Shaping a minibinder against the N-acetyltransferase GCN5

The starting design is a 70-residue minibinder whose three helices all contact its target, the N-acetyltransferase GCN5 from Mycenaceae. Every structure and binding outcome described here is a computed prediction, untested by experiment.

Target sequence: MTTIRPYNDKDFEMMFAAFNARVEWLVSKGLEDQWGAEPWGDDIRNKVIKSIPEEDAKGAKRWVAEVDGESVGWLVMTPFRSDYIPVTDQDKPGNEAFLKTLLVKPGFSGRGIGEKLLEVAKQYAREEKAEWLRLDCYRGPAGKDGLVKYYESKGFTKARAFAVPGRKGKEWTGQLLEMAV

Starting design: GKEERRKELEEELAALQADFAGHMEFFGDAKKDQSNEIIMKILLSSNHLQQLQELDYEIQEVKRQLAELS

Predicted structure:
Amino acid sequence: MTTIRPYNDKDFEMMFAAFNARVEWLVSKGLEDQWGAEPWGDDIRNKVIKSIPEEDAKGAKRWVAEVDGESVGWLVMTPFRSDYIPVTDQDKPGNEAFLKTLLVKPGFSGRGIGEKLLEVAKQYAREEKAEWLRLDCYRGPAGKDGLVKYYESKGFTKARAFAVPGRKGKEWTGQLLEMAV
Amino acid sequence: GKEERRKELEEELAALQADFAGHMEFFGDAKKDQSNEIIMKILLSSNHLQQLQELDYEIQEVKRQLAELS
């Protein structure tokens, strides 16, 4: 049985272990040339720990999905988009609730945990009287837009494409997505 | 026909694999060389780890469909 509850400090170690489990998953796909095989180190761990109370003081809200006493899913909502996403006058007016993180532990796919966490995000947006539930995802140049299509199937619509400067003259290309709430 | 469907799936697979590789290049470089603070923020505080798994799922689905055309 999956239950959704508020995040608390005891959940951090299981969440950080899930970050490292995803590094191991990438290595299992033969991608260590691009990612390296090393788990996230203590300096990254300490940055993540430090960021939680800083974000919460600015209004972040956090939930955990739990199965049989194990934290297997994580949701972070913020009242503001991540700072790498431009705010423009082309954005539709109204308050937003931003889905910063939605993460499900490898091996727990197909149990509806992601859908349950998304429902929590929608409910939170309504309770906060936001007009928009927003998130961003990668938008590939090859035209398939697999992630965009995935979120469209969940009720989101395209709001605006954007780019972030990367390395070696390349750009990380993203898509802001939104749902009226 | 069967041959046209196979070509469509092969093109889709190549496109999905290119998207996965592009996503990996930005975040793999960021994990190895943590000097680009914006990309590190995306890597550490966005949905992109889940996004990589969704891309991998789609790749495996197309491969399965190609195998079924034999």

Helix 1 lays M24 and F27 against target W35, and F26 against target W172. Helix 2 sets M40 and L43 on target W40, and I42 among target Y84, V164 and W172. Helix 3 hydrogen-bonds to the target backbone through N47 and Q50, then runs past target W25 and Y150. Each variant is made from the working design, the best so far, and compared with it.

The first variant is D19S+K41G. Binder D19 grazes the target's surface around Y138 and K144, while K41 forms a salt bridge with target D83. Predicted affinity is essentially unchanged, and the starting design stays. S19 remains peripheral, G41 has no lasting contact, and binder Q53 gains a hydrogen bond to target S109. The salt bridge appears dispensable here.

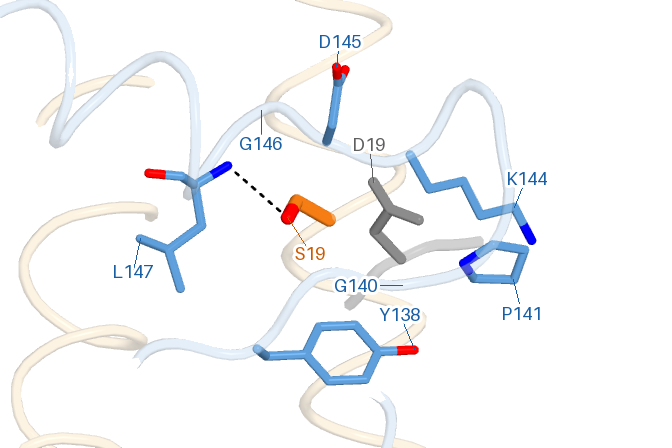
D19S near target Y138, K144 and D145, with the old side chain gray, the new one orange and target residues blue. Each close-up shows one of several predicted models, with close polar atoms joined by dashes; the discussion ignores those that don't recur across predictions.

In I42L+Q51V, the original isoleucine rests on target Y84, V164 and W172, and the glutamine on target C137 and L147. The variant is predicted to bind about as well and is set aside. L42 keeps the aromatic partners but loses target V164, while V51 meets target L147, Y150 and Y151. One set of packing contacts seems to replace another of similar worth.

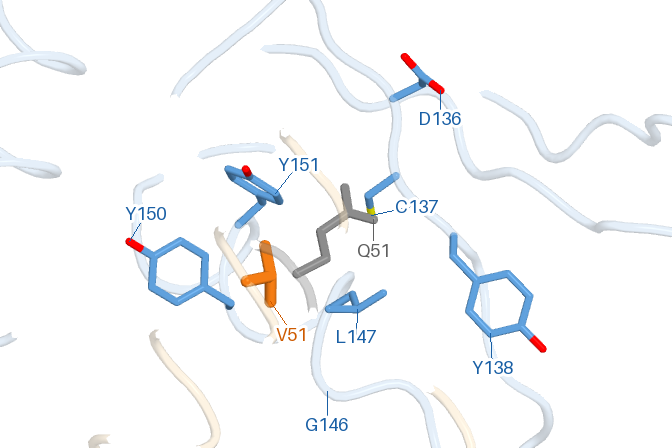
Q51V among target C137, L147, Y150 and Y151.

S46G alters the loop between helices 2 and 3, where serine lightly brushes target Y84 and K100. Predicted affinity rises, and this becomes the working design. G46 lies near target F19 and T101 to L103 but makes little contact, so direct interactions do not explain the gain. Glycine allows backbone angles that other residues disfavor, which may ease the turn into helix 3.

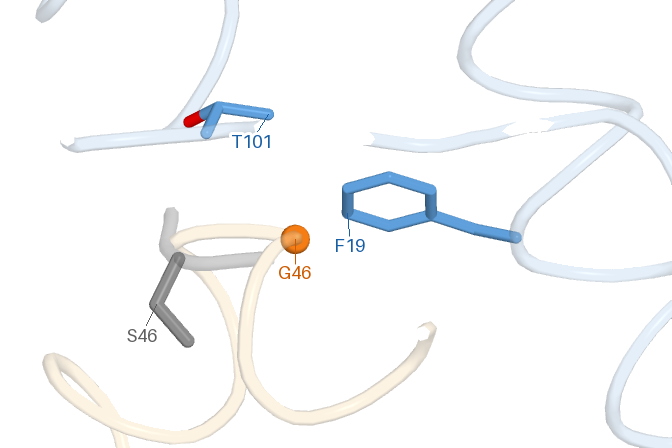
S46G beside target F19 and T101, with the old binder superimposed on the new pose.

D56N removes the charge from an aspartate that leans on target W25 and pairs with target K29. Predicted binding holds level, so D56 stays. Asparagine preserves the tryptophan contact without the salt bridge, suggesting that this ion pair adds little, as is common where water competes for the charges.

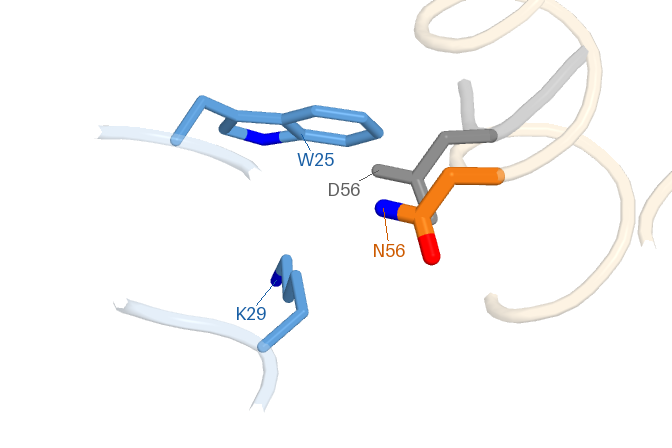
D56N next to target W25 and K29.

Next comes D19N+F27K+N47D. In the working design, D19 touches target Y138 and hydrogen-bonds to the backbone of target G146 and L147. F27 lies against target W35 and W172, and N47 contacts target T101 while bonding to the backbone of target L102. This variant is a far poorer predicted binder and is dropped. It cannot be placed reliably on the target, so its contacts are unknown. Burying new charges beside the tryptophans or the target backbone could be costly, but no single substitution can be blamed.

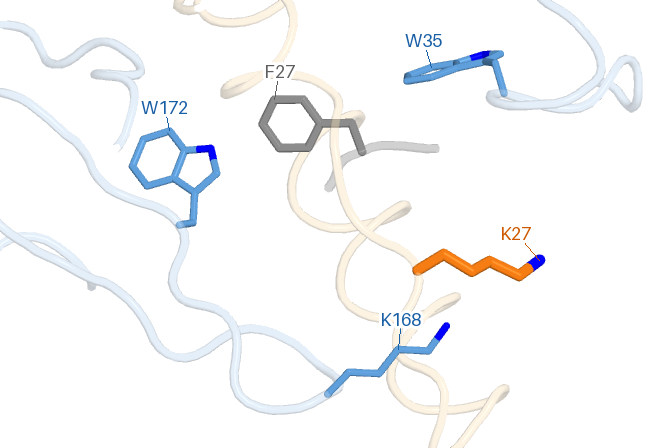
F27K near target W35, K168 and W172, with the variant superimposed on the earlier design's pose.

Q50M replaces a glutamine that lies along target L103 and V104 and hydrogen-bonds to the latter's backbone. There is no appreciable change in predicted affinity, and Q50 is retained. Methionine covers the same residues without the hydrogen bond, so a nonpolar chain of similar length apparently serves as well.

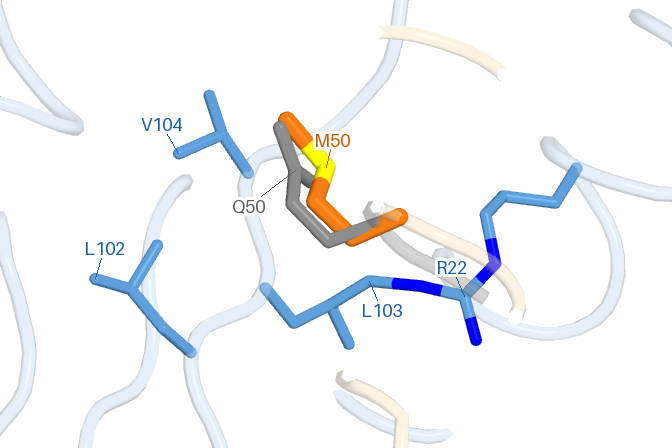
Q50M alongside target R22, L102, L103 and V104.

E54I changes a helix 3 glutamate that only just reaches target Y150. The variant is predicted to bind more tightly and is carried forward. Isoleucine now sits against that tyrosine, although binder M24 loses contact with target Q34. A branched hydrocarbon probably suits this aromatic patch better than a carboxylate, which is costly to strip of water.

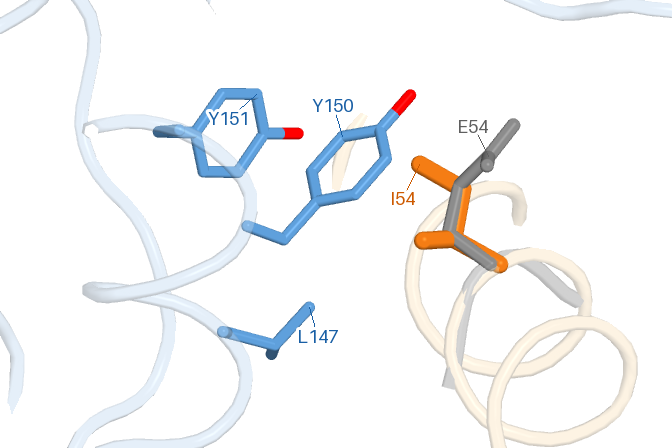
E54I facing target L147, Y150 and Y151.

In M40L+Q51Y+L52R, the methionine being replaced rests on target W40, and L52 skims target W25 and L26. Q51 by now nestles among target C137, L147 and Y151, hydrogen-bonding to that tyrosine and to the backbone of target D136 and Y138. Predicted affinity falls sharply, and the variant is discarded. No dependable model of the complex emerges. Tyrosine may overfill the glutamine's niche, or arginine may bring charge too near a nonpolar surface, but these effects cannot be separated.

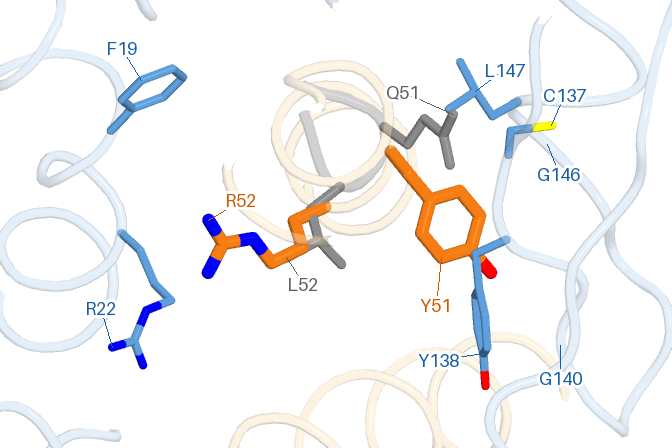
Q51Y and L52R with target F19, R22, C137, Y138 and L147.

F27L trims a helix 1 phenylalanine that lies against target W35. The result is a better predicted binder and the new working design. Leucine itself only brushes the tryptophan, while contacts shift elsewhere: binder F20 reaches target W25, M24 regains target Q34, and D29 pairs with target K170. Others lapse, including those of binder L16 with target G146 and D19 with the backbone of target L147. The smaller side chain may help by letting the helix settle differently.

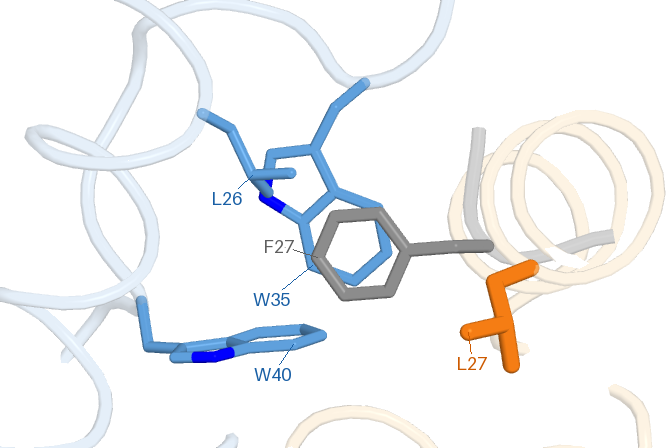
F27L near target L26, W35 and W40.

G28W+D33E alters a glycine at the fringe of target Q34 and W35 and an aspartate touching target R167. This variant is predicted to bind more weakly and is not kept. W28 presses against target Q34 and W35, and E33 still meets the arginine. The contacts give no clear reason for the loss, though they show that added packing need not help.

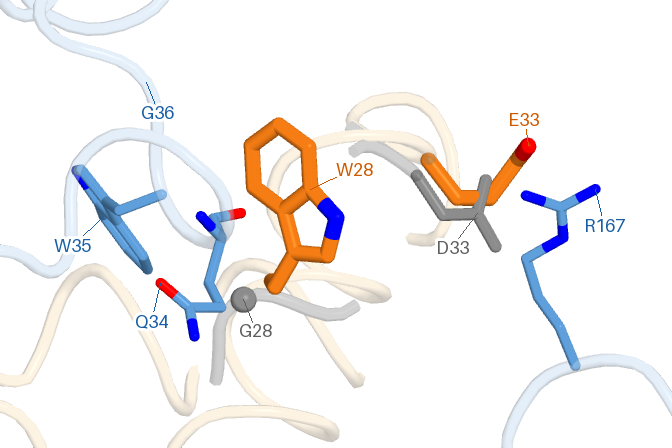
G28W and D33E beside target Q34, W35, G36 and R167.

M24S+Y57L replaces a methionine lodged among target L26, L31, Q34 and W35, and a tyrosine resting on target G110. Predicted affinity rises, and both substitutions are adopted. S24 hydrogen-bonds to target Q34 and W35, while L57 has no persistent partner. The backbone of binder E25 also bonds to target Q34, although the salt bridge from D29 to target K170 is lost. Well-placed polar contacts may outweigh the methionine's packing, but removing the tyrosine could contribute too.

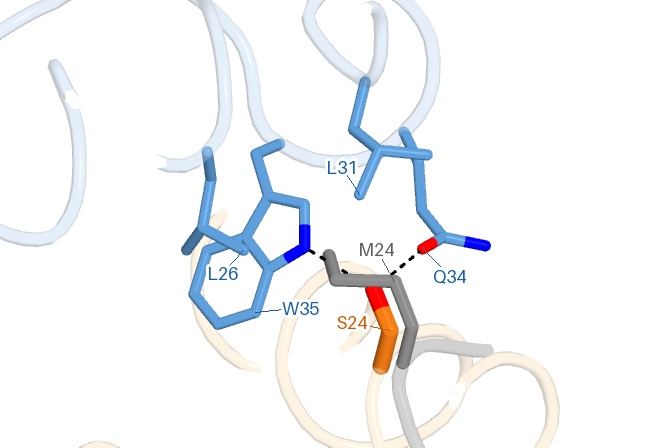
M24S among target L26, L31, Q34 and W35.

The next variant is N36T+K41W+L49Q. Binder N36 bonds to the backbone of target P165, K41 pairs with target D83, and L49 fits among target F19, R22 and W35. It is a poorer predicted binder, so the working design stands. T36 touches target K47 instead, and W41 covers target Y84, V164 and W172, while binder I38 loses its hold on that patch. Q49 keeps only target R22. Lost aromatic contacts at position 49 and displacement of I38 are both plausible costs.

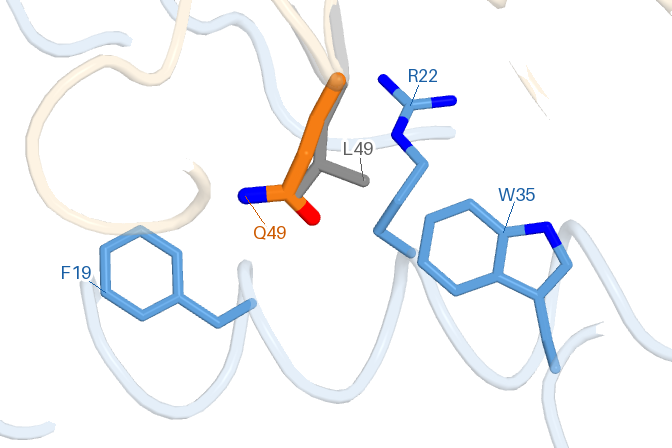
L49Q with target F19, R22 and W35.

In K31R+K41F+L44F, the original K31 lies across target V23, W35 and W40 and bonds to the backbone of target W35 and E38. K41 has its salt bridge to target D83, and L44 touches target W40 and I44. Predicted affinity falls, and none of these is kept. R31 reproduces the lysine's contacts, F44 shifts to target V48 and S51, and F41 settles on target Y84 and W172. Binder I38 again loses target Y84 and V164, hinting that a large ring at position 41 competes for its place.

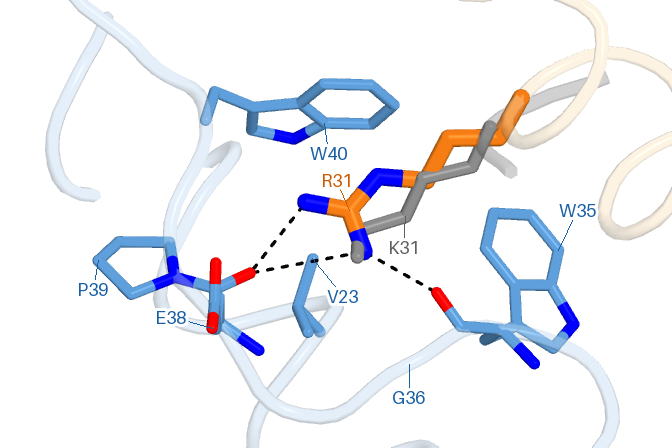
K31R among target V23, W35, E38 and W40.

F26K replaces a ring that contacts target G166, K170, E171 and W172. The variant is predicted to bind more weakly, so F26 remains. Lysine reaches target Y138 and W172 and bonds to the backbone of target E171, while binder Q51 loses its bond to the backbone of target Y138. A thin, charged chain probably covers this surface less well than a ring.

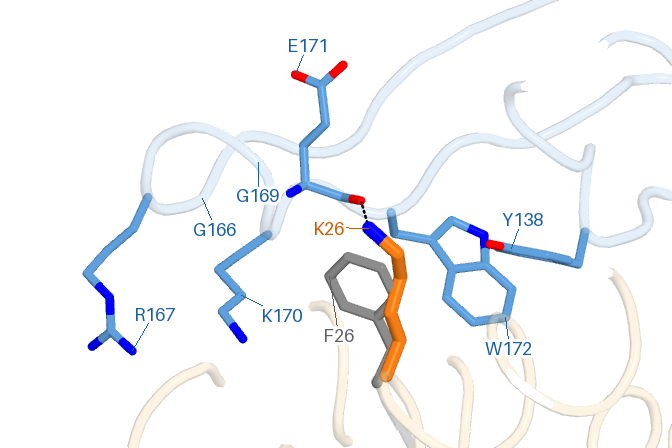
F26K near target Y138, G166, K170, E171 and W172.

I39A+L57D+E58M changes an isoleucine touching target W172, a leucine with no regular partner, and a glutamate that skims target G146 and Y150. It is predicted to bind more tightly and becomes the working design. A39 has no lasting contact and D57 only grazes target S109, but M58 lies against target G146 and Y150. Binder F20 also gains target K29. More nonpolar cover for the tyrosine would echo E54I, although the methionine's share is not isolated.

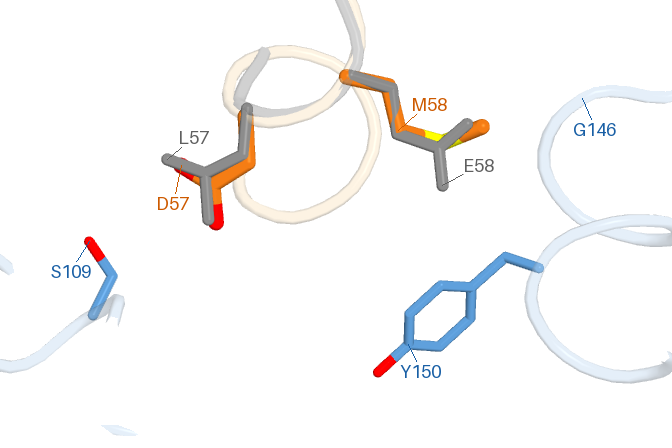
E58M and L57D beside target S109, G146 and Y150.

H48S shortens a histidine that hydrogen-bonds to target Y84 and D136 and also contacts target C137 and W172. Predicted affinity stays about the same, and H48 is kept. Serine makes no sustained contact, while binder F26 picks up target E171 and K41 picks up target Y84. These may compensate, or the histidine may contribute less than its contacts suggest.

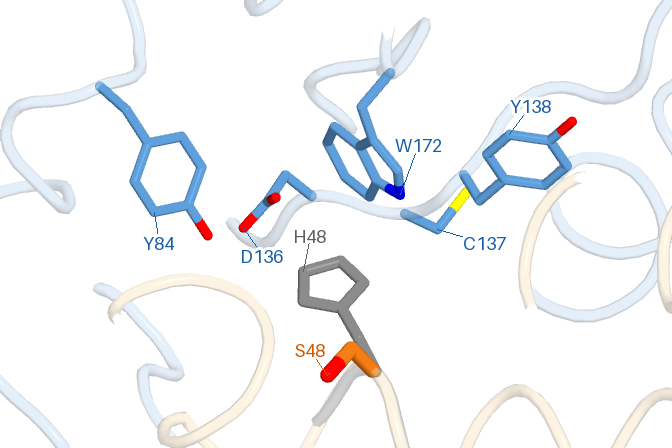
H48S with target Y84, D136, C137 and W172.

In L43R+L49Y+Q51M, L43 starts on target W35 and W40, and L49 on target F19, R22 and W35. Q51 holds its hydrogen bonds to target D136, Y138 and Y151. The combination is a poorer predicted binder and is set aside. R43 lands near target R167, where the like charges probably repel. Y49 trades target F19 for W40, M51 keeps its packing without the hydrogen bonds, and binder K31 loses packing against target V23 and W35. Any of these could contribute.

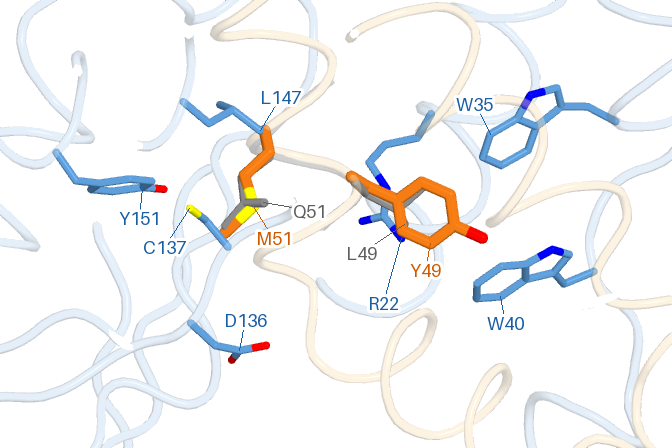
Q51M and L49Y among target R22, W35, W40, C137, L147 and Y151.

F26Y+N47H alters the phenylalanine on target G166 and W172, and the asparagine that touches target T101 and bonds to the backbone of target L102. Predicted binding is comparable, leaving the working design unchanged. Y26 keeps target W172, and H47 contacts target K100 and T101 while bonding to the backbone of target D136. Each seems to preserve enough of its predecessor's role.

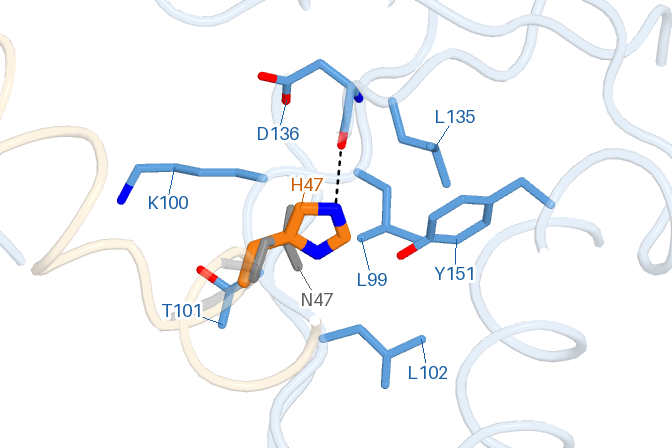
N47H near target K100, T101, L102 and D136.

The best design overall carries M24S+F27L+I39A+S46G+E54I+Y57D+E58M. It is a far better predicted binder than the start, and its interface is modelled with confidence.

Final design: GKEERRKELEEELAALQADFAGHSEFLGDAKKDQSNEIAMKILLSGNHLQQLQILDDMIQEVKRQLAELS

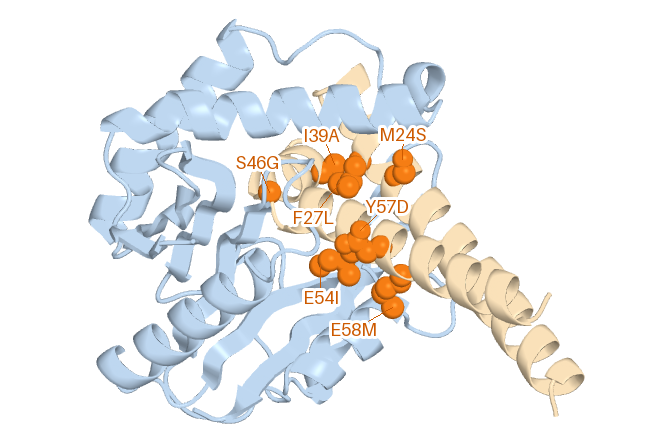
The final complex, with the target pale blue, the binder pale orange and side chains that differ from the start as orange spheres.

The predictions favor a binder that covers this target's aromatic surfaces with moderately sized nonpolar side chains. Single substitutions support isoleucine at 54 against target Y150, leucine at 27 beside target W35, a ring at 26 against target W172, and glycine in the turn at 46. Serine at 24, bonding to target Q34 and W35, and methionine at 58, on target Y150, are favored as parts of combinations. The modelled interface also rests on binder K31, L43 and L49 around target W35, and on I38 and I42 against target Y84 and V164. Polar residues at 47 and 51 bond to the target backbone, though histidine at 47 and, in an early variant, valine at 51 are tolerated.

The predictions are largely indifferent to the salt bridges from binder positions 41 and 56 and to the side-chain hydrogen bonds from 48 and 50. They disfavor lysine at 26. Less certainly, since the evidence comes from combined substitutions, they argue against new charges at 27, 43, 47 and 52, large rings at 28, 41 and 51, and glutamine or tyrosine in place of leucine at 49.